The surface this binder covers joins an exposed strand to a helix rich in glutamates, with a patch of aromatic and other nonpolar side chains between them. It belongs to a DUF3805 domain-containing protein from Flavobacteriales, and the sequence here may be just one domain of it.

Target: MKQILTLIILVSFSNCGKNIKMKKFNSEYNYSVNIPENWSEYETDEKNTNAFFDTAQWTGNLRITPMNYEIKNAKGFLREILREENGQNIDWKNIQGVYYVENVKNEEINYWCLIEKNKLYICSFTIGNLNGKSEIEMELKKIVEILKSIETK

Starting minibinder, 73 residues: DERAEFRRRLREIIESDPARPSRVDVRYRGADIEIERRGELFTVTVARGDDEYRISAMDAAQLIFVLRKTFGL

Computed backbone of the complex, before any changes:
Amino acid sequence: MKQILTLIILVSFSNCGKNIKMKKFNSEYNYSVNIPENWSEYETDEKNTNAFFDTAQWTGNLRITPMNYEIKNAKGFLREILREENGQNIDWKNIQGVYYVENVKNEEINYWCLIEKNKLYICSFTIGNLNGKSEIEMELKKIVEILKSIETK
Amino acid sequence: DERAEFRRRLREIIESDPARPSRVDVRYRGADIEIERRGELFTVTVARGDDEYRISAMDAAQLIFVLRKTFGL
């Protein structure tokens, strides 16, 4: 097992295609986002929200809610969130925001409040069938790559 | 009590008649907070000293979420 795992890791580095196949999702709420090809939107009762999941394995649900409203001084708004939620600043290319985690009973909900082109996106990922810290971290990195692709239209 | 009063006034404007414009002005945790209702949409303006932000055209659920995430309501 140890030697087989070591060989798999070395082969993976040699043959690693960093390209997860992605597809562009064009939202009816005037934004686009790249999601993995094996992910699908599912129906939700929440207004202005698109919800996504991995059809191969329920790892959780990703929700993206563009706020259909105008923000004057988005940095001031983010400062209030940062103060209240004890969060972390986000400074991605063309995207500013705050990341924080909310634990409700047995659920860990990851939030990203993102500003792109002066439009606010409330994004959340509720962890599903993931059993280890390593699996959760890998999935959250995937979520971040998805969210970095948000474009206001 | 300051929080409870703000929650009470927030509930009042959320439950107000959408056919009539309404407005709530509160001071909470060092910020001046204005909430205005027009129909089914709300606008919040928050001023802290010379720093001000405004979020317009929210529905009630969005207003509640925003205020919870900025002021713990």

All structures and binding effects here are computed, not measured. The binder meets the target mainly through its fourth strand and second helix. Each mutant is compared with the parent sequence, the best design up to that point, and only favored edits carry forward.

What do S56E, on the fourth strand, and K69H, on the second helix, do together?

Prediction: The calculation favors this mutant, which becomes the parent sequence. Glu56 keeps serine's backbone hydrogen bond to target Glu70 and, despite that nearby negative charge, adds a salt bridge to target Lys72. His69 trades lysine's salt bridges with target Glu85 and Glu102 for hydrogen bonds to Glu85 and Tyr100. Either edit could explain the gain.

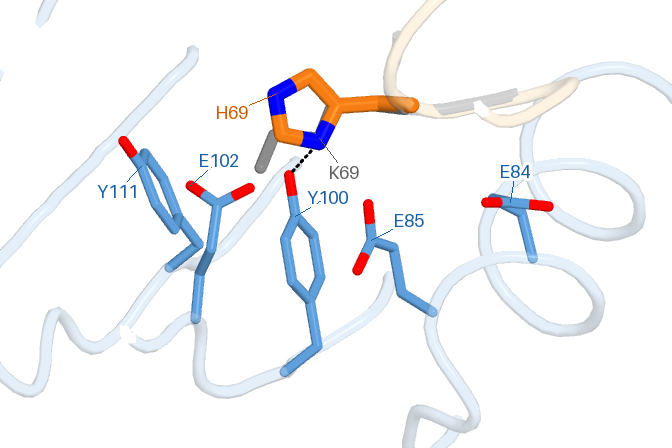
K69H, with the old side chain gray, the new one orange, and target residues including Glu85, Tyr100 and Glu102 blue. In every panel, a dashed line is a polar contact in that particular model; only those that persist from model to model count as bonds in the text.

How do the helix edits R68E and F71M fare?

Prediction: They are strongly disfavored. Reversing the charge at binder position 68 removes a salt bridge to target Glu102 and probably invites repulsion from this acidic patch. Met71 only grazes target Glu80, where phenylalanine rests.

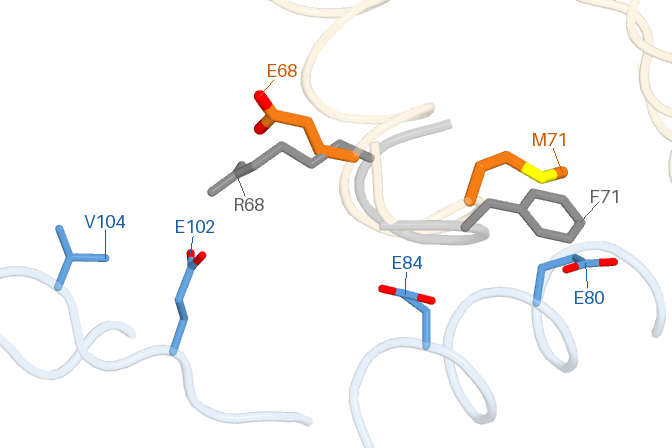
R68E and F71M beside target Glu80, Glu84 and Glu102.

What about D1E, Y53F and H69R?

Prediction: A weaker binder is expected. Binder position 1 has no lasting contact either way, and Phe53 keeps tyrosine's neighbors. Arg69 forms salt bridges with target Glu85 and Glu102, but binder Arg68 loses its own to Glu102, suggesting competition between the arginines.

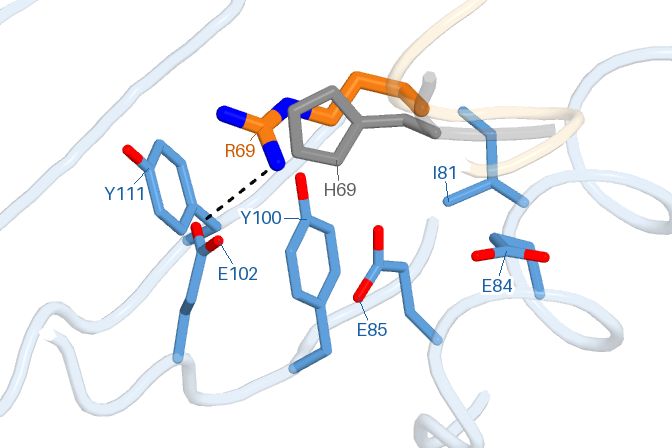
H69R among target Glu85, Tyr100 and Glu102.

What follows from the loop edit R29K with the strand edit Y53E?

Prediction: The calculation heavily disfavors the pair. In the parent sequence, Arg29 pairs with target Glu84, and Tyr53 lies against target Gly76, Phe77 and Glu80. The mutant cannot be placed reliably, so its contacts are unknown, though an acid seems ill suited to replace that ring.

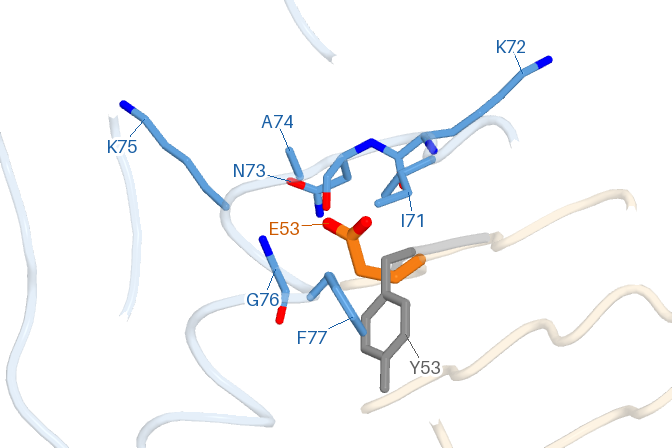
Y53E overlaid on the parent's pose, near target Asn73, Gly76 and Phe77.

How do the charge-preserving edits R48K and D51E compare?

Prediction: This mutant is expected to be a much weaker binder. The respective salt bridges to target Glu80 and Arg79 survive. Glu51 lacks aspartate's hydrogen bond to target Asn73, and binder Phe71 leaves target Glu80, but these losses hardly explain so large a drop.

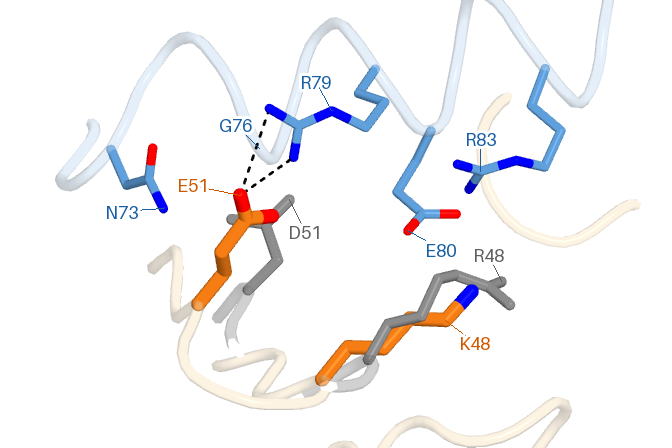
R48K and D51E with target Asn73, Arg79, Glu80 and Arg83.

What happens with the adjacent strand edits E56N and A57I?

Prediction: They are disfavored. Ile57 reaches target Met67, whereas alanine only brushes Tyr69. Asn56, however, settles against target Tyr69 and gives up both the backbone bond to Glu70 and the salt bridge to Lys72, which may outweigh the added packing.

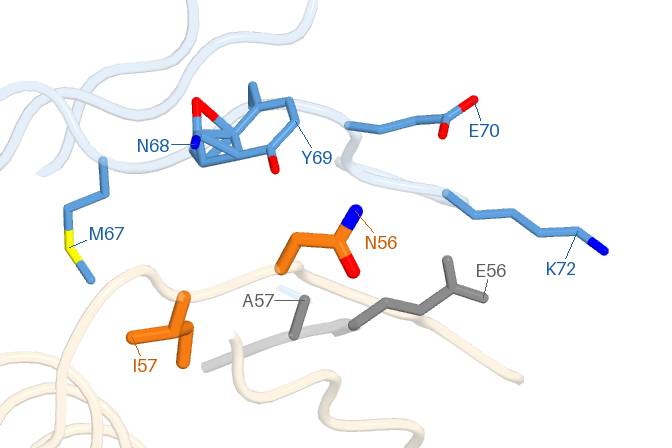
E56N and A57I along target Met67, Tyr69, Glu70 and Lys72.

Where do M58A, H69R and F71R lead?

Prediction: Much weaker binding is expected. Ala58, in a loop, loses methionine's contact with target Tyr69. Arg69 pairs with target Glu85 and Glu102, while binder position 71 moves from target Glu80 to Glu84, which loses its salt bridge with binder Arg29. New salt bridges can come at the expense of existing ones.

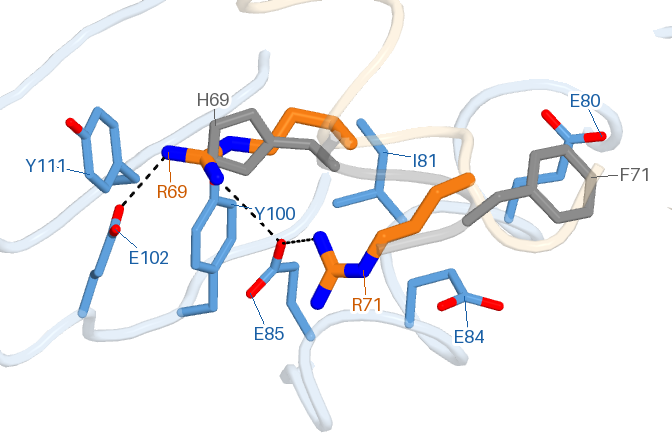
H69R and F71R facing target Glu80, Glu84, Glu85 and Glu102.

What is the effect of Q62R and F71Y, both on the second helix?

Prediction: The calculation disfavors them. Both keep their packing and add hydrogen bonds, Arg62 to the backbone of target Lys47 and Tyr71 to target Glu80. The cost may lie elsewhere, as binder Ile55, Arg68 and His69 lose their links to target Tyr69, Glu102 and Glu85, respectively.

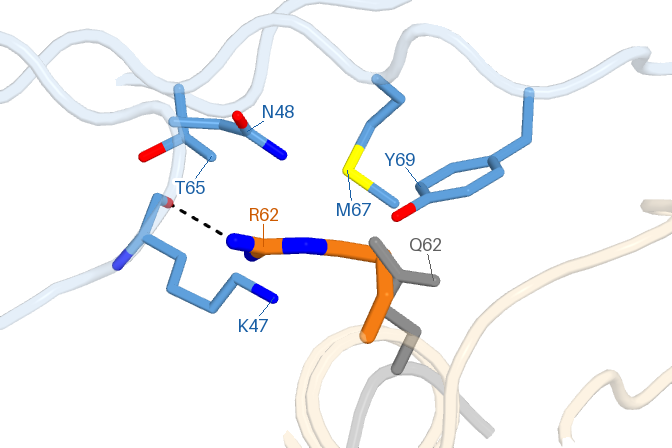
Q62R near target Lys47, Met67 and Tyr69.

How does Y53E do alongside G72S?

Prediction: It is strongly disfavored, and no dependable pose emerges. Gone is the binder ring that covers target Gly76 and Phe77. Serine might also disturb the loop where binder Gly72 hydrogen-bonds through its backbone to target Glu84.

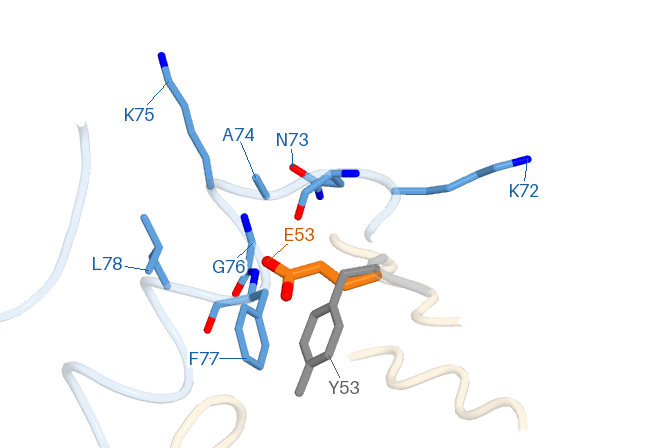
Y53E superimposed on the parent's pose, beside target Asn73, Gly76 and Phe77.

What comes of E52L and I55W on the fourth strand?

Prediction: The expected result is a far weaker binder. In the parent sequence, the backbone of Glu52 bonds to target Asn73, and Ile55 nestles among target Tyr69, Ile71 and Phe77. Tryptophan may be too bulky there, but the mutant's placement is too uncertain to tell.

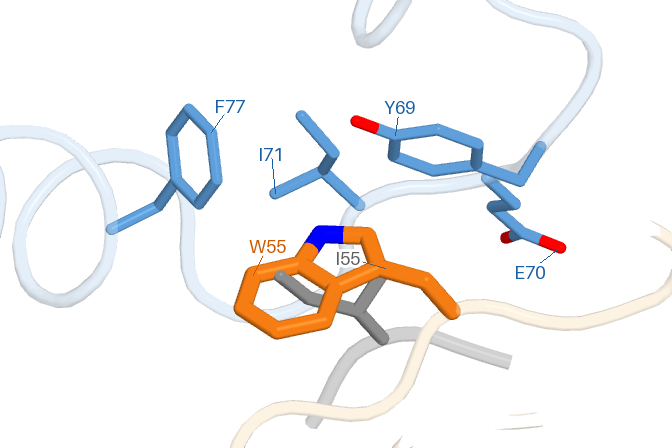
I55W with target Tyr69, Ile71 and Phe77.

What about A57M, M58E and V66I?

Prediction: A stronger binder is expected, and it becomes the parent sequence. Met57 reaches target Met67, as does Ile66, which retains valine's contact with target Phe77. Glu58 lies against target Lys47 and Asn48 instead of Tyr69, and binder Glu56 now bonds to target Asn68. Fuller nonpolar packing plausibly helps, though no edit can be credited alone.

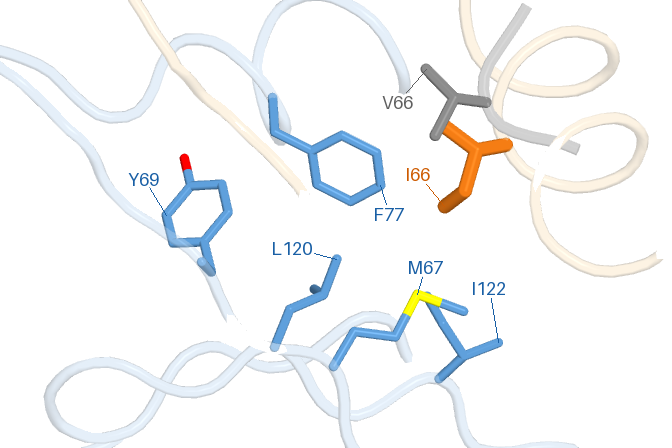
V66I among target Met67, Phe77, Leu120 and Ile122.

How does this parent sequence respond to R54L, E56N and F71I?

Prediction: The trio is disfavored. Backbone pairing slides from target Glu70 to Lys72 for Leu54, and from target Asn68 to Glu70 for Asn56. Ile71 loses most of phenylalanine's contact with target Glu80. Either the altered strand alignment or the missing ring could matter.

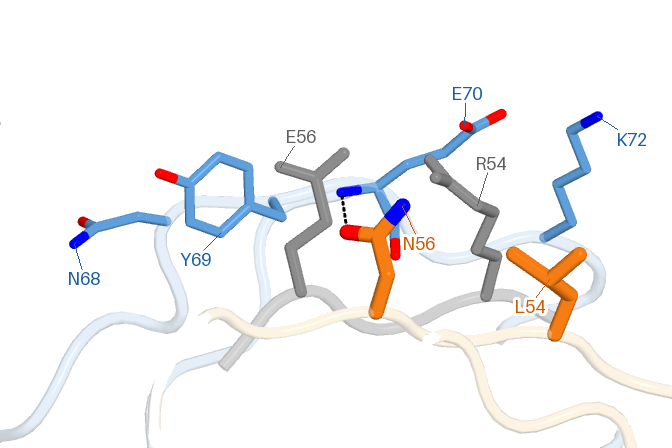
R54L and E56N opposite target Asn68, Glu70 and Lys72.

What do Y28F and F71M change?

Prediction: Binding is expected to weaken. Binder position 28, on the first strand, makes no persistent target contact with either ring. Met71 again only skims target Glu80, making it the likelier cause, although an effect of Y28F within the binder remains possible.

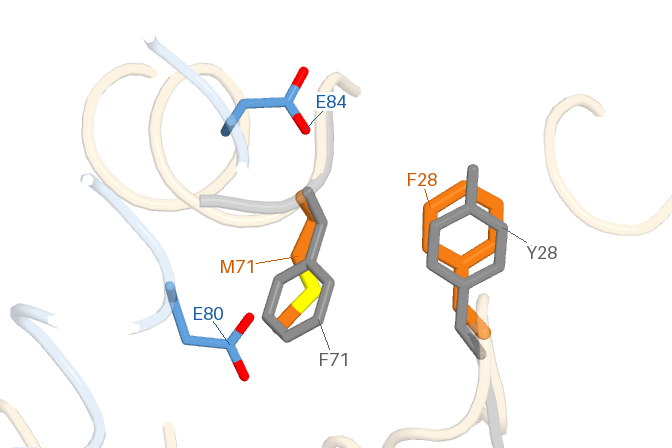
Y28F and F71M, shown with target Glu80 and Glu84.

How do the helix neighbors R68Q and H69F fare?

Prediction: The calculation strongly disfavors them. Gln68 loses the salt bridge to target Glu102. Phe69 contacts target Ile81, Tyr100, Cys113 and Ile122 but cannot make histidine's hydrogen bonds. The extra packing apparently does not repay the lost polar contacts.

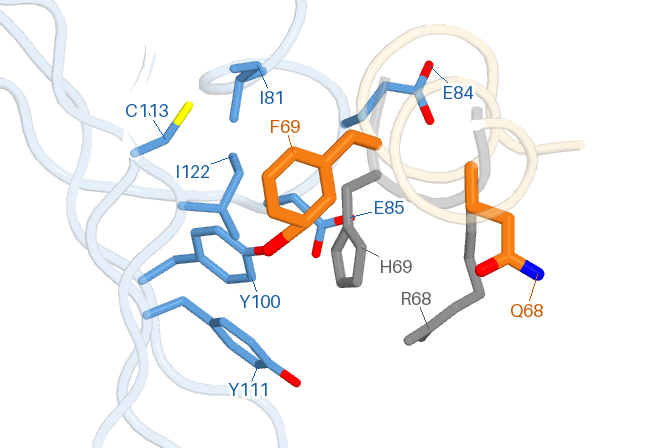
R68Q and H69F near target Ile81, Glu85, Tyr100 and Ile122.

What happens when R29E joins T70S?

Prediction: This mutant is disfavored. Glu29 cannot replace arginine's salt bridge to target Glu84. Ser70, lacking threonine's methyl group, still touches target Phe77 but no longer Glu80 or Ile81.

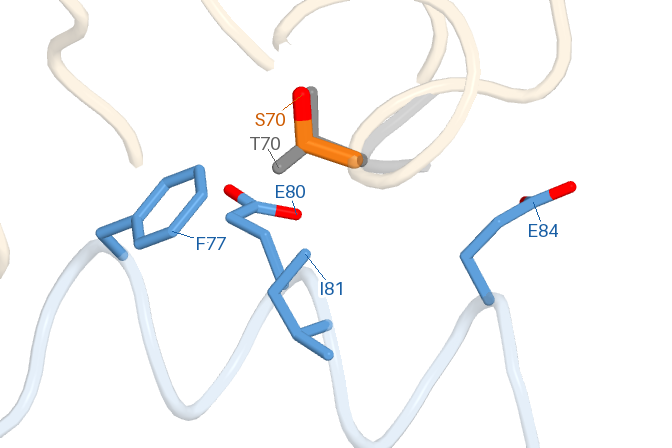
T70S beside target Phe77, Glu80 and Ile81.

Where do E52Q, Y53F and F65I take the design?

Prediction: It is expected to bind much more weakly. The binder shifts, and Gln52 exchanges a salt bridge and backbone pairing with target Lys72 for a backbone bond to Asn73. Phe53 touches target Asn73 in place of Tyr69, while Ile65 meets target Met67 rather than Tyr111 and Ile122.

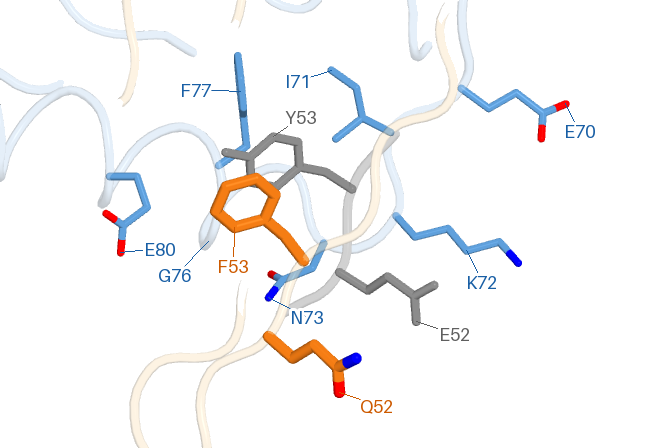
E52Q and Y53F with target Lys72, Asn73 and Phe77.

What results from R48Q and H69W?

Prediction: They are heavily disfavored, with no trustworthy model of the complex. Glutamine removes the charge that pairs binder Arg48 with target Glu80. Tryptophan may not fit where histidine bonds to target Glu85 and Tyr100.

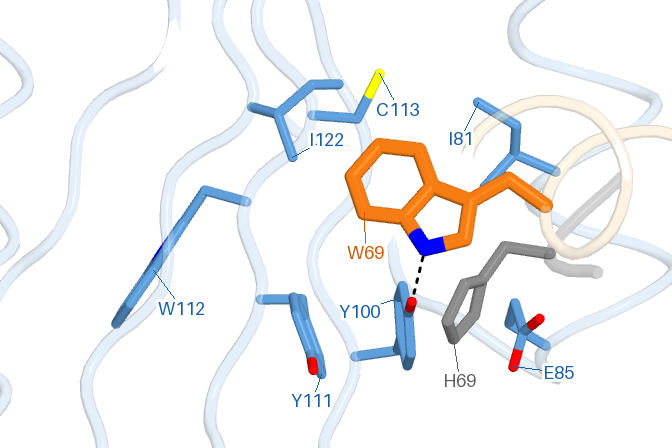
H69W amid target Ile81, Glu85, Tyr100 and Tyr111.

How does H69F do in company with E56S?

Prediction: A weaker binder is expected. Phe69 again replaces hydrogen bonds to target Glu85 and Tyr100 with nonpolar contacts. The pose moves, and Ser56 pairs with the backbone of target Glu70, abandoning glutamate's bonds to Asn68.

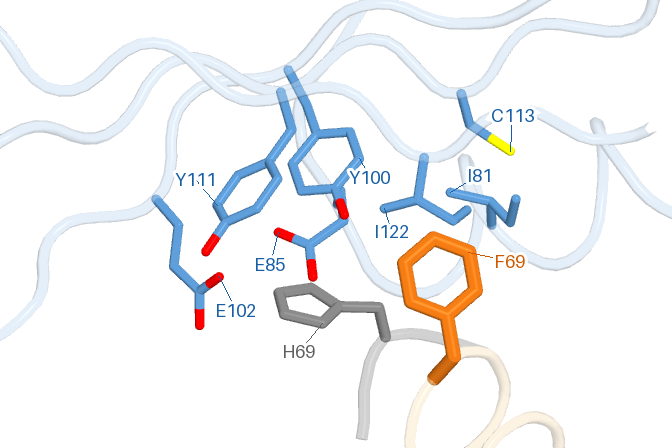
H69F near target Ile81, Tyr100, Cys113 and Ile122.

What do R29M, E56A and Q62D bring?

Prediction: The calculation disfavors the combination. Met29 loses the salt bridge to target Glu84, and Ala56 pairs with target Glu70 instead of Asn68. Asp62 rests on target Tyr69, without glutamine's hydrogen bonds to Lys47 and Asn48.

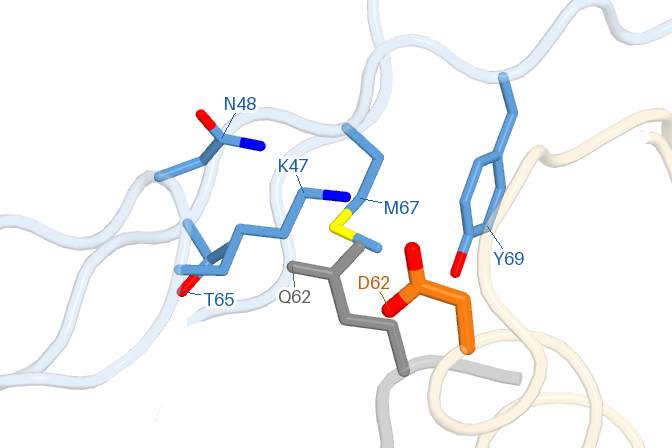
Q62D with target Lys47, Asn48, Met67 and Tyr69.

The best design carries S56E, A57M, M58E, V66I and K69H. Its interface is confidently modelled, and it is expected to be a much stronger binder than the start.

Final sequence: DERAEFRRRLREIIESDPARPSRVDVRYRGADIEIERRGELFTVTVARGDDEYRIEMEDAAQLIFILRHTFGL

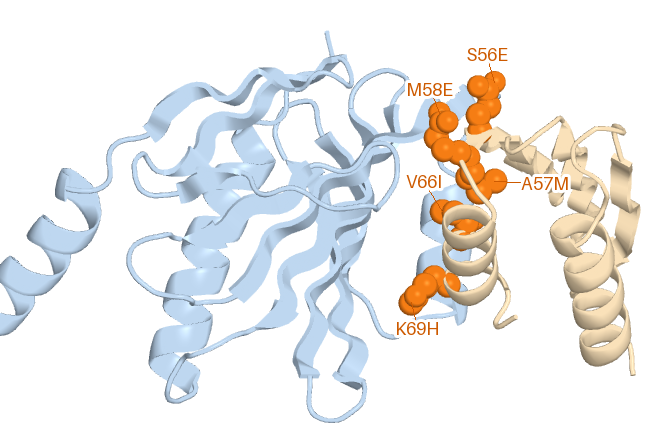
The final complex, with the target pale blue, the binder pale orange, and side chains that differ from the start as orange spheres.

Because every mutant combines edits, preferences at single positions are inferences. The predictions favor a binder strand whose positions 52, 54 and 56 pair with the backbone of target Lys72, Glu70 and Asn68, with glutamate at binder position 56. Beside it, they favor close packing: binder Tyr53, Ile55, Met57, Ile66 and Thr70 over the patch around target Met67, Tyr69 and Phe77, binder Phe65 against target Tyr111 and Ile122, and binder Phe71 on target Glu80.

Around that core, they favor matched polar partners. Binder Arg29, Arg48 and Arg68 meet target Glu84, Glu80 and Glu102, while binder Asp51 and Glu52 meet target Arg79 and Lys72. Binder His69 hydrogen-bonds to target Glu85 and Tyr100, and binder Gln62 to target Lys47 and Asn48. In the binder, the predictions argue against an acid at 29, 53 or 68, tryptophan at 55, a larger ring at 69, and extra arginines at 62, 69 or 71, however inviting the target's acidic surface looks.